An aspartate in a loop of the Pseudomonadaceae head decoration protein is the most distinctive residue of this site, an acidic side chain among alanines, prolines, valines and glycines. The binder is a 113-residue nanobody (VHH), numbered sequentially along its chain with no antibody scheme. All structures and binding effects here are computed, and none is measured in a laboratory.

Target sequence: MSIVNEPTDDWITGSHPYNTALGTLASGTNVAARVPLGQVSATGKFVPWDPAAEDGSQVAVRLSLYPVEAGAGDAEAQMITGGSFNPDLVAWPAGTTSAQKLAAFAGTPIVLQKPV

Starting nanobody: QVQLVESGGGLVQPGRSLRLSCAASGYTISHYSNAWYRQAPGKQRELVASIWRSGSTNYADSVKGRFTISRDNGKNTVYLQMNSLKPEDTAVYYCNVNGGMYWGQGTQVTVSS

Folding the sequences together gives this model.
Amino acid sequence: MSIVNEPTDDWITGSHPYNTALGTLASGTNVAARVPLGQVSATGKFVPWDPAAEDGSQVAVRLSLYPVEAGAGDAEAQMITGGSFNPDLVAWPAGTTSAQKLAAFAGTPIVLQKPV
Amino acid sequence: QVQLVESGGGLVQPGRSLRLSCAASGYTISHYSNAWYRQAPGKQRELVASIWRSGSTNYADSVKGRFTISRDNGKNTVYLQMNSLKPEDTAVYYCNVNGGMYWGQGTQVTVSS
């Protein structure tokens, strides 16, 4: 089903379906939709991407699909693992540079491109 | 419920200092990126400073060296220390979580003689 009433610069920018997989959002976080997520190497759990981290979460590997509340404990959620999306609608951490945005998902099945 | 309450704004003379506070409830500030934005009348909202989950900080060029973002995890509060204030810093200042997920109501800062 196509997205009804979305403008031409909407979220999905490719013609193929996006992919999802279940993942654990680590306790102590709540995230909005479209948040870049990194994976903590020691636990395998996901947290908001932080390119200055040193625990594995400095690499953006997923996007949140919908808001997830893990404030009181770990939460299982479906997360975007692949697809084509509008970089202008990603919920980047404040202060993310253009270069960081361009490189954030490099080597992953997630592609960031503006609508044609 | 998540709430962000800004305080510490006011009217000050150029060259003086203010410290803004953003008291958070309903979440733990150290688990998120936090930011201060400002909006002057007739202008777009602009990023002033951010502090990431790791503790790394970023500043707009116009405030670098004058403003400092910090947080006190024990008080669940984010701060913006504003030194050497200029008339150009006049704006409503907003604190923010996770790139726009949550916003405070804003606090007015006015710098004039």

In the starting model, the binder's CDR2 residues W52, R53 and S54 gather around that aspartate, target D50. Binder S50 and the framework residues Y37 and L47 rest on target A94, while CDR1 and CDR3 meet the target loop from G28 to A32. Each trial mutates the template, meaning the best design so far, and is compared with it.

Trial 1, W52->M + S54->N, is predicted to lose heavily on binding. In the template, binder W52 lies against target D50, P51 and A52 and hydrogen-bonds to the backbone of target A94, while binder S54 bonds to D50 through both backbone and side chain. The variant cannot be docked reliably. Methionine lacks the indole's flat face and NH, and asparagine is bulkier than serine, but the pair does not reveal each mutation's share.

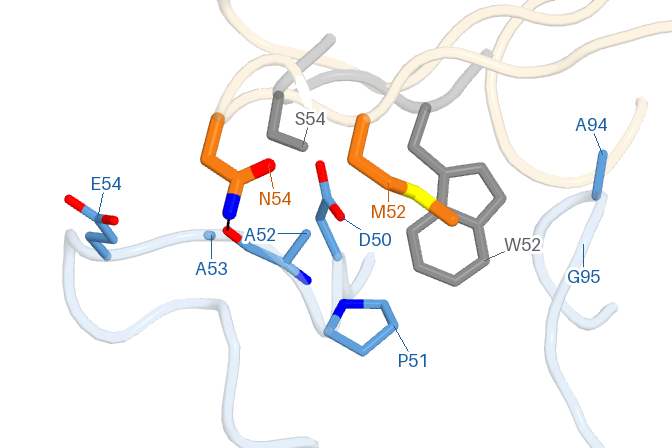
W52->M + S54->N near target D50, P51, A52 and A94, with old side chains in gray, new ones in orange and target residues in blue. Throughout, dashed lines are the polar contacts of just the one model drawn; a bond that most other predictions lack is treated as absent in the text.

In trial 2, R53->N, predicted affinity goes down. The binder's arginine lies along target V47 and D50 and hydrogen-bonds to S57, the P48 backbone and, through its own backbone, D50. The asparagine variant has no dependable pose. Its short, neutral side chain probably cannot span the same partners.

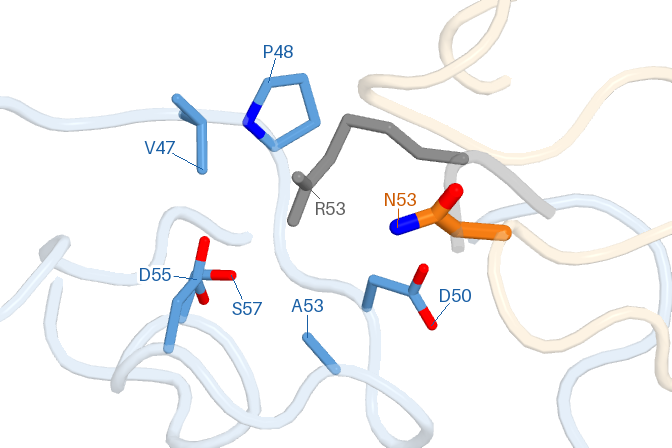
R53->N with target V47, P48, D50 and S57.

After S50->W + N58->K in trial 3, the binder is expected to show a loss in affinity. Binder S50 sits against target A94 and bonds to its backbone, whereas binder N58 only grazes target G95. The variant's placement is uncertain. Tryptophan may crowd the close fit at A94, although the lysine could also contribute.

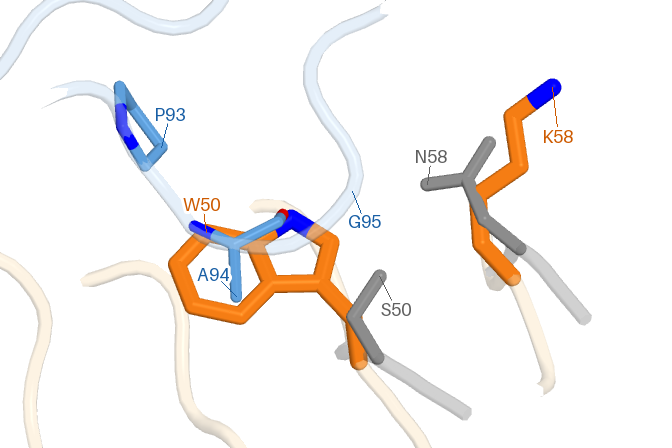
S50->W + N58->K with target P93, A94 and G95.

For trial 4, R53->G, the computed affinity marks a decline from the template. Glycine keeps the backbone hydrogen bond to target D50 but gives up everything the arginine side chain did, and binder H31 also loses hold of target G28. Together with the asparagine result, this suggests that the position needs a side chain with reach.

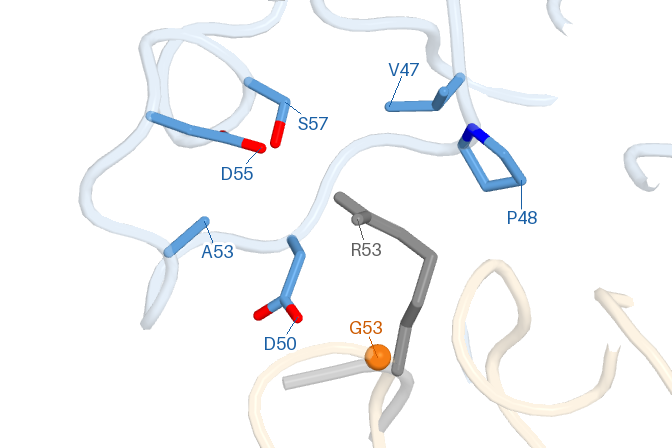
R53->G with target V47, P48, D50 and S57.

In trial 5, the Y32->R change hurts predicted binding badly. This CDR1 tyrosine lies against target T29 and N30 and hydrogen-bonds to the N30 backbone. With arginine, the model finds no convincing arrangement. A flexible, charged side chain is plausibly a poor substitute for a ring on this uncharged stretch.

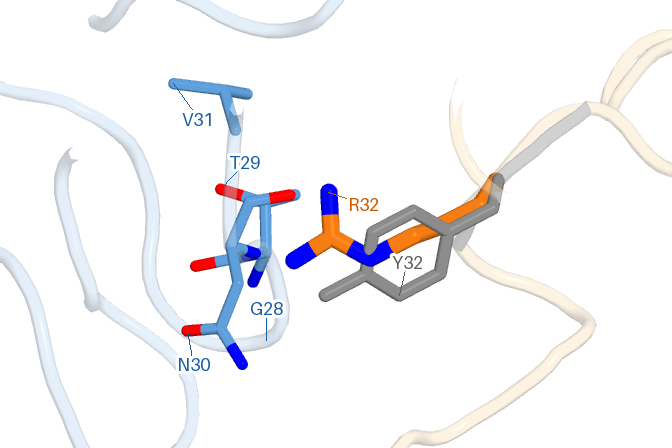
Y32->R laid onto the earlier design's pose, with target G28, T29, N30 and V31.

Trial 6, H31->T, likely wins on binding. Like the histidine, the CDR1 threonine touches target G28 and hydrogen-bonds to its backbone. The differences lie elsewhere, as binder Y32 gains contact with target P48 and binder Y37 leaves target A94. The smaller residue may let CDR1 settle differently while keeping its bond. T31 enters the template.

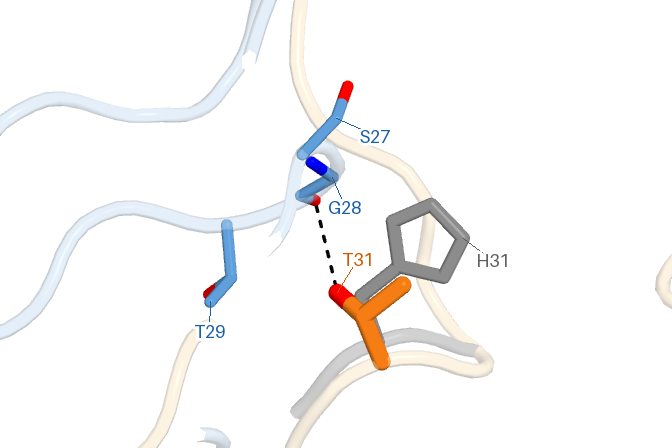
H31->T with target S27, G28 and T29.

In trial 7, W52->L, predicted affinity drops sharply. In the current template, binder W52 covers target D50, P51, P93, G95 and T96 and bonds to the A94 backbone, bridging two loops. Leucine reaches only D50 and P51. Hydrophobicity alone appears insufficient here, where the indole offers both breadth and a hydrogen-bond donor.

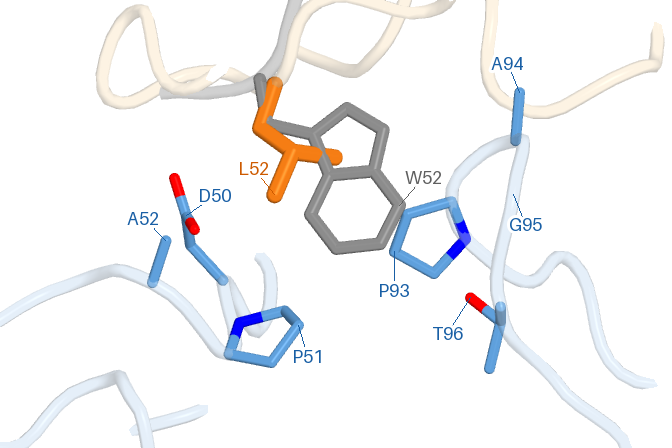
W52->L with target D50, P51, P93, A94, G95 and T96.

After N98->R + Y102->N in trial 8, the model predicts a large loss in affinity. Binder N98 hydrogen-bonds to target T29 and the N30 backbone, and binder Y102 also bonds to N30. No trustworthy pose emerges once both CDR3 residues change. Disruption of this polar network is a reasonable explanation, though neither mutation can be blamed individually.

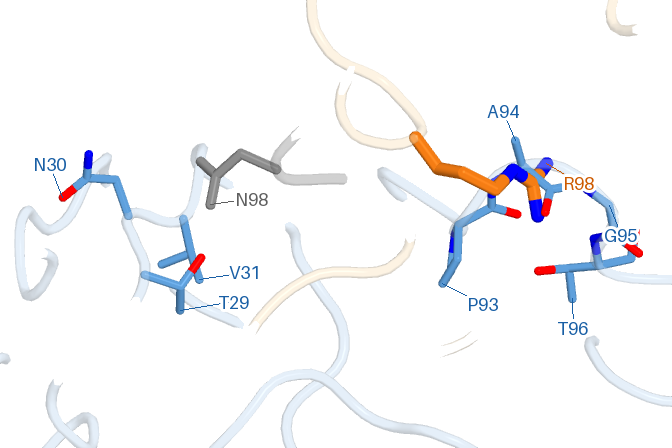
N98->R laid onto the earlier design's pose, with target T29, N30, V31 and A94.

Trial 9, T31->D, registers a decline in computed affinity. Aspartate only brushes target G28 and loses threonine's hydrogen bond. Binder Y32 picks up a bond to the G28 backbone but leaves target P48. Histidine and threonine can both donate a hydrogen bond, which a charged aspartate side chain cannot, and that may account for the loss.

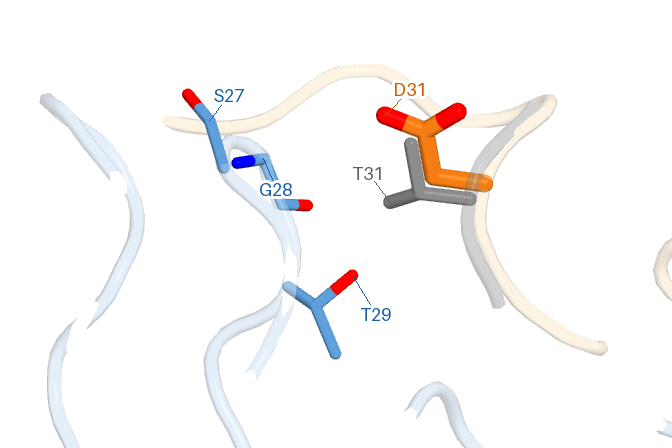
T31->D with target S27, G28 and T29.

In trial 10, the Y32->W + S33->D change is predicted to help binding. Binder Y32 by now rests on target V31, V35 and P48, and tryptophan keeps this nonpolar patch while adding T29. Binder S33 only skims target P93 and A94, whereas aspartate sits against P93 and hydrogen-bonds to the A94 backbone. Either the broader ring or the new bond could be responsible, or both. The two mutations are carried forward together.

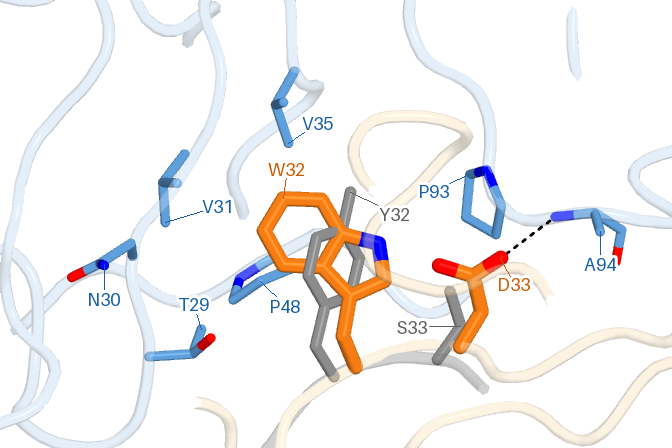
Y32->W + S33->D with target T29, V31, V35, P48, P93 and A94.

Trial 11, S54->L, likely loses on binding. Leucine keeps the backbone bond to target D50 and touches D50 and A53, but has no hydroxyl for serine's side-chain bond. Binder R53 also loses its backbone bond to D50 and its salt bridge with target D55, and binder W52 shifts from target A52 toward A94 and T96. The extra bulk seems to unsettle the neighboring CDR2 residues.

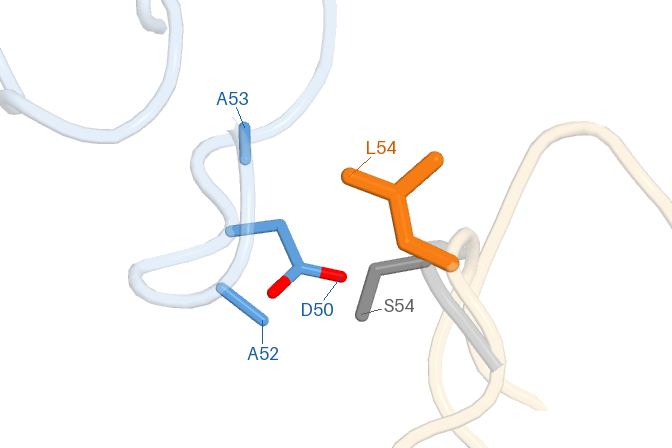
S54->L with target D50, A52 and A53.

In trial 12, G99->R, predicted affinity is about flat. The CDR3 glycine scarcely meets target A91 and W92, while arginine lies against both, reaches target P48 and P93, and bonds to the W49 backbone. These contacts do not explain the tie, though the cost of ordering and desolvating an arginine may offset them. The template keeps G99.

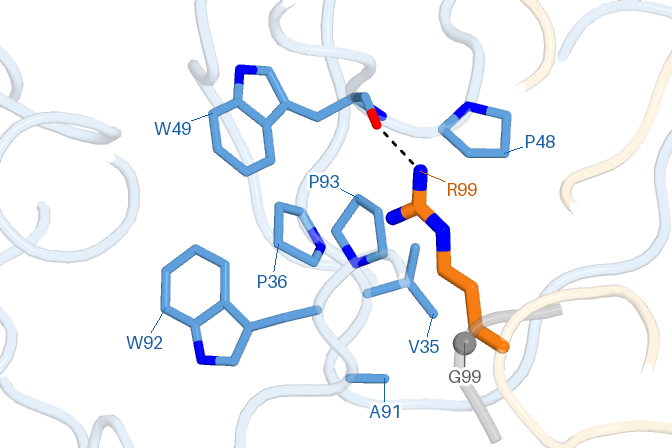
G99->R with target P48, W49, A91, W92 and P93.

After S54->Q in trial 13, the binder is expected to lose affinity. Glutamine touches target D50, A52 and A53 and retains the backbone bond to D50, but despite being polar it does not replace serine's side-chain bond. Binder W52 again moves off target A52, this time toward A94, G95 and T96. Size and geometry appear to matter more than polarity alone.

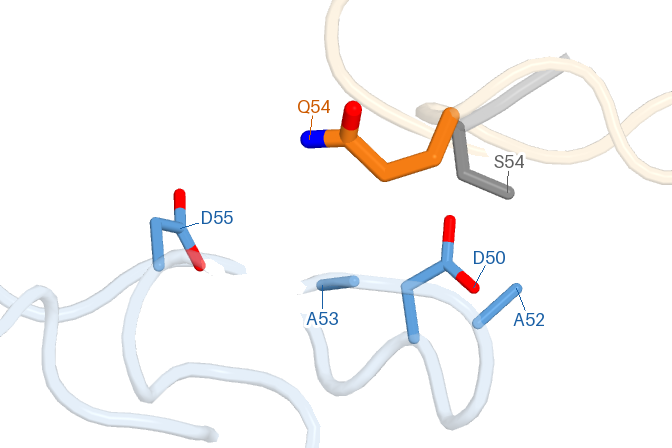
S54->Q with target D50, A52, A53 and D55.

Trial 14, S54->N, shows a steep decline in computed affinity. Asparagine loses both hydrogen bonds to target D50 and keeps only a glancing contact with target A52, and binder W52 also comes off D50. This mutation could therefore have been enough to cause the loss in trial 1, although the template has since changed. All three larger replacements for serine lose its side-chain bond to D50.

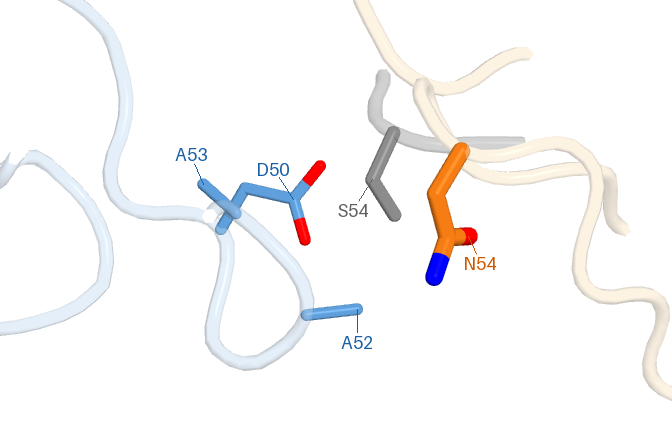
S54->N with target D50, A52 and A53.

In trial 15, the W52->V change greatly hurts predicted binding. The binder's tryptophan spans target D50, P51, A52 and P93 and bonds to the A94 backbone, and with valine the complex cannot be modelled with confidence. As with leucine, the likely problem is a side chain too small to bridge the loops and unable to donate a hydrogen bond.

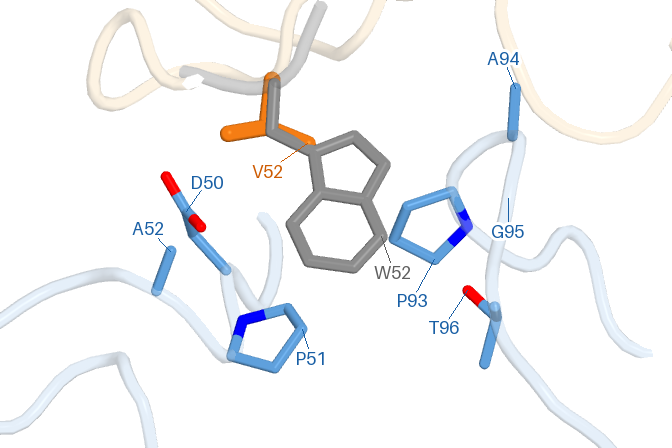
W52->V with target D50, P51, A52, P93 and A94.

Trial 16, Y27->L, is predicted to win on binding. The CDR1 tyrosine rests on target T29, while leucine makes no lasting contact with the target, and binder W32 loses T29 as well. The contacts do not explain the gain, which might come from the shape of CDR1 itself. L27 joins the template.

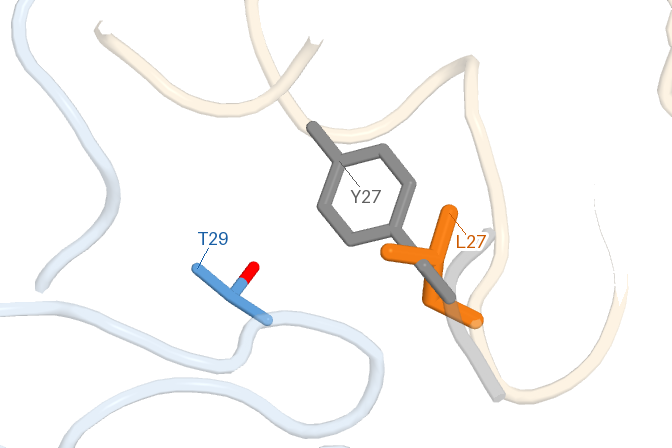
Y27->L with target T29.

In trial 17, N58->Y + Y102->R, predicted affinity falls a long way. Binder residue 58 lies against target G95 as either asparagine or tyrosine. Binder Y102 has only a faint contact with target N30 in this template, and arginine has no consistent one. Such small changes in contact explain neither the size of the loss nor which mutation causes it.

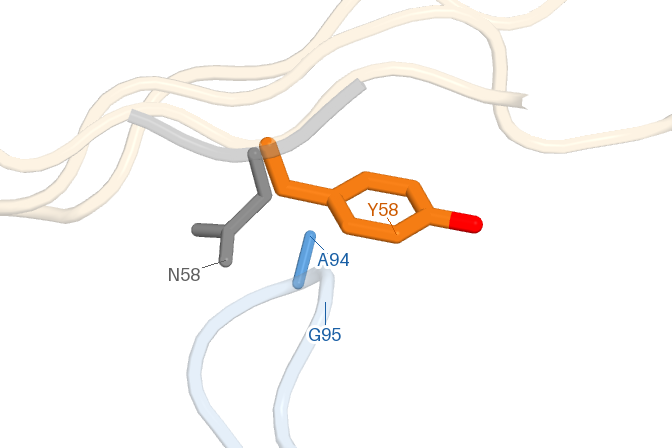
N58->Y with target A94 and G95.

After S56->G in trial 18, the model predicts a loss in affinity. This CDR2 serine is only marginally in touch with target A52, and glycine loses even that. Binder S54 gains contact with target A53, but binder W52 leaves target D50. Glycine may loosen the loop that positions the tryptophan.

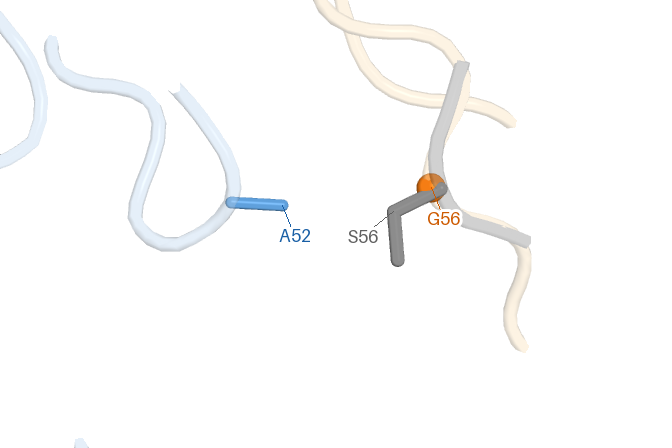
S56->G with target A52.

The best design overall is the trial 16 variant, which carries Y27->L + H31->T + Y32->W + S33->D. Its interface is modelled with confidence, and it is predicted to bind far better than the starting nanobody.

Final nanobody: QVQLVESGGGLVQPGRSLRLSCAASGLTISTWDNAWYRQAPGKQRELVASIWRSGSTNYADSVKGRFTISRDNGKNTVYLQMNSLKPEDTAVYYCNVNGGMYWGQGTQVTVSS

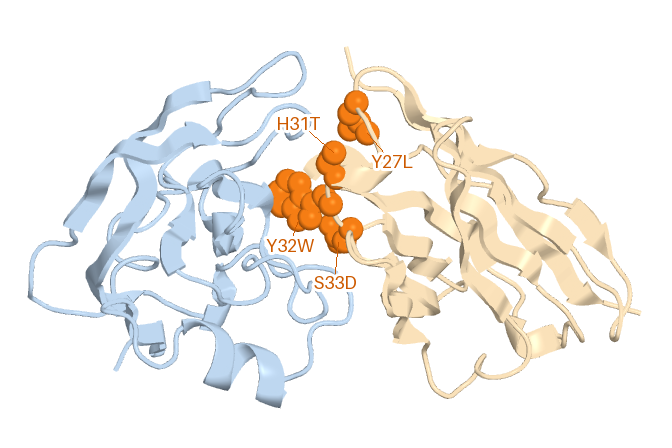
The whole final complex, with the target in pale blue, the binder in pale orange and the side chains that differ from the start as orange spheres.

Against this target, the predictions favor an interface built on binder positions 52 to 54, around target D50. Position 52 suits a broad aromatic donor, tryptophan, that bridges the D50 and A94 loops. Position 53 suits a long, positive arginine that reaches target P48, D55 and S57, and position 54 a small serine hydroxyl that bonds to D50. In CDR1 they favor a compact donor at 31 for the target's G28 backbone, leucine at 27, and the pairing of a large ring at 32 on target V31, V35 and P48 with aspartate at 33 beside target P93 and A94. Binder S50, N58, N98 and Y102 are safest retained, although they are tested only in pairs.

The predictions disfavor aliphatic residues at binder position 52, short ones at 53, larger ones at 54, aspartate at 31, arginine at 32 and glycine at 56. Extra contacts alone, as with arginine at 99, need not improve predicted binding.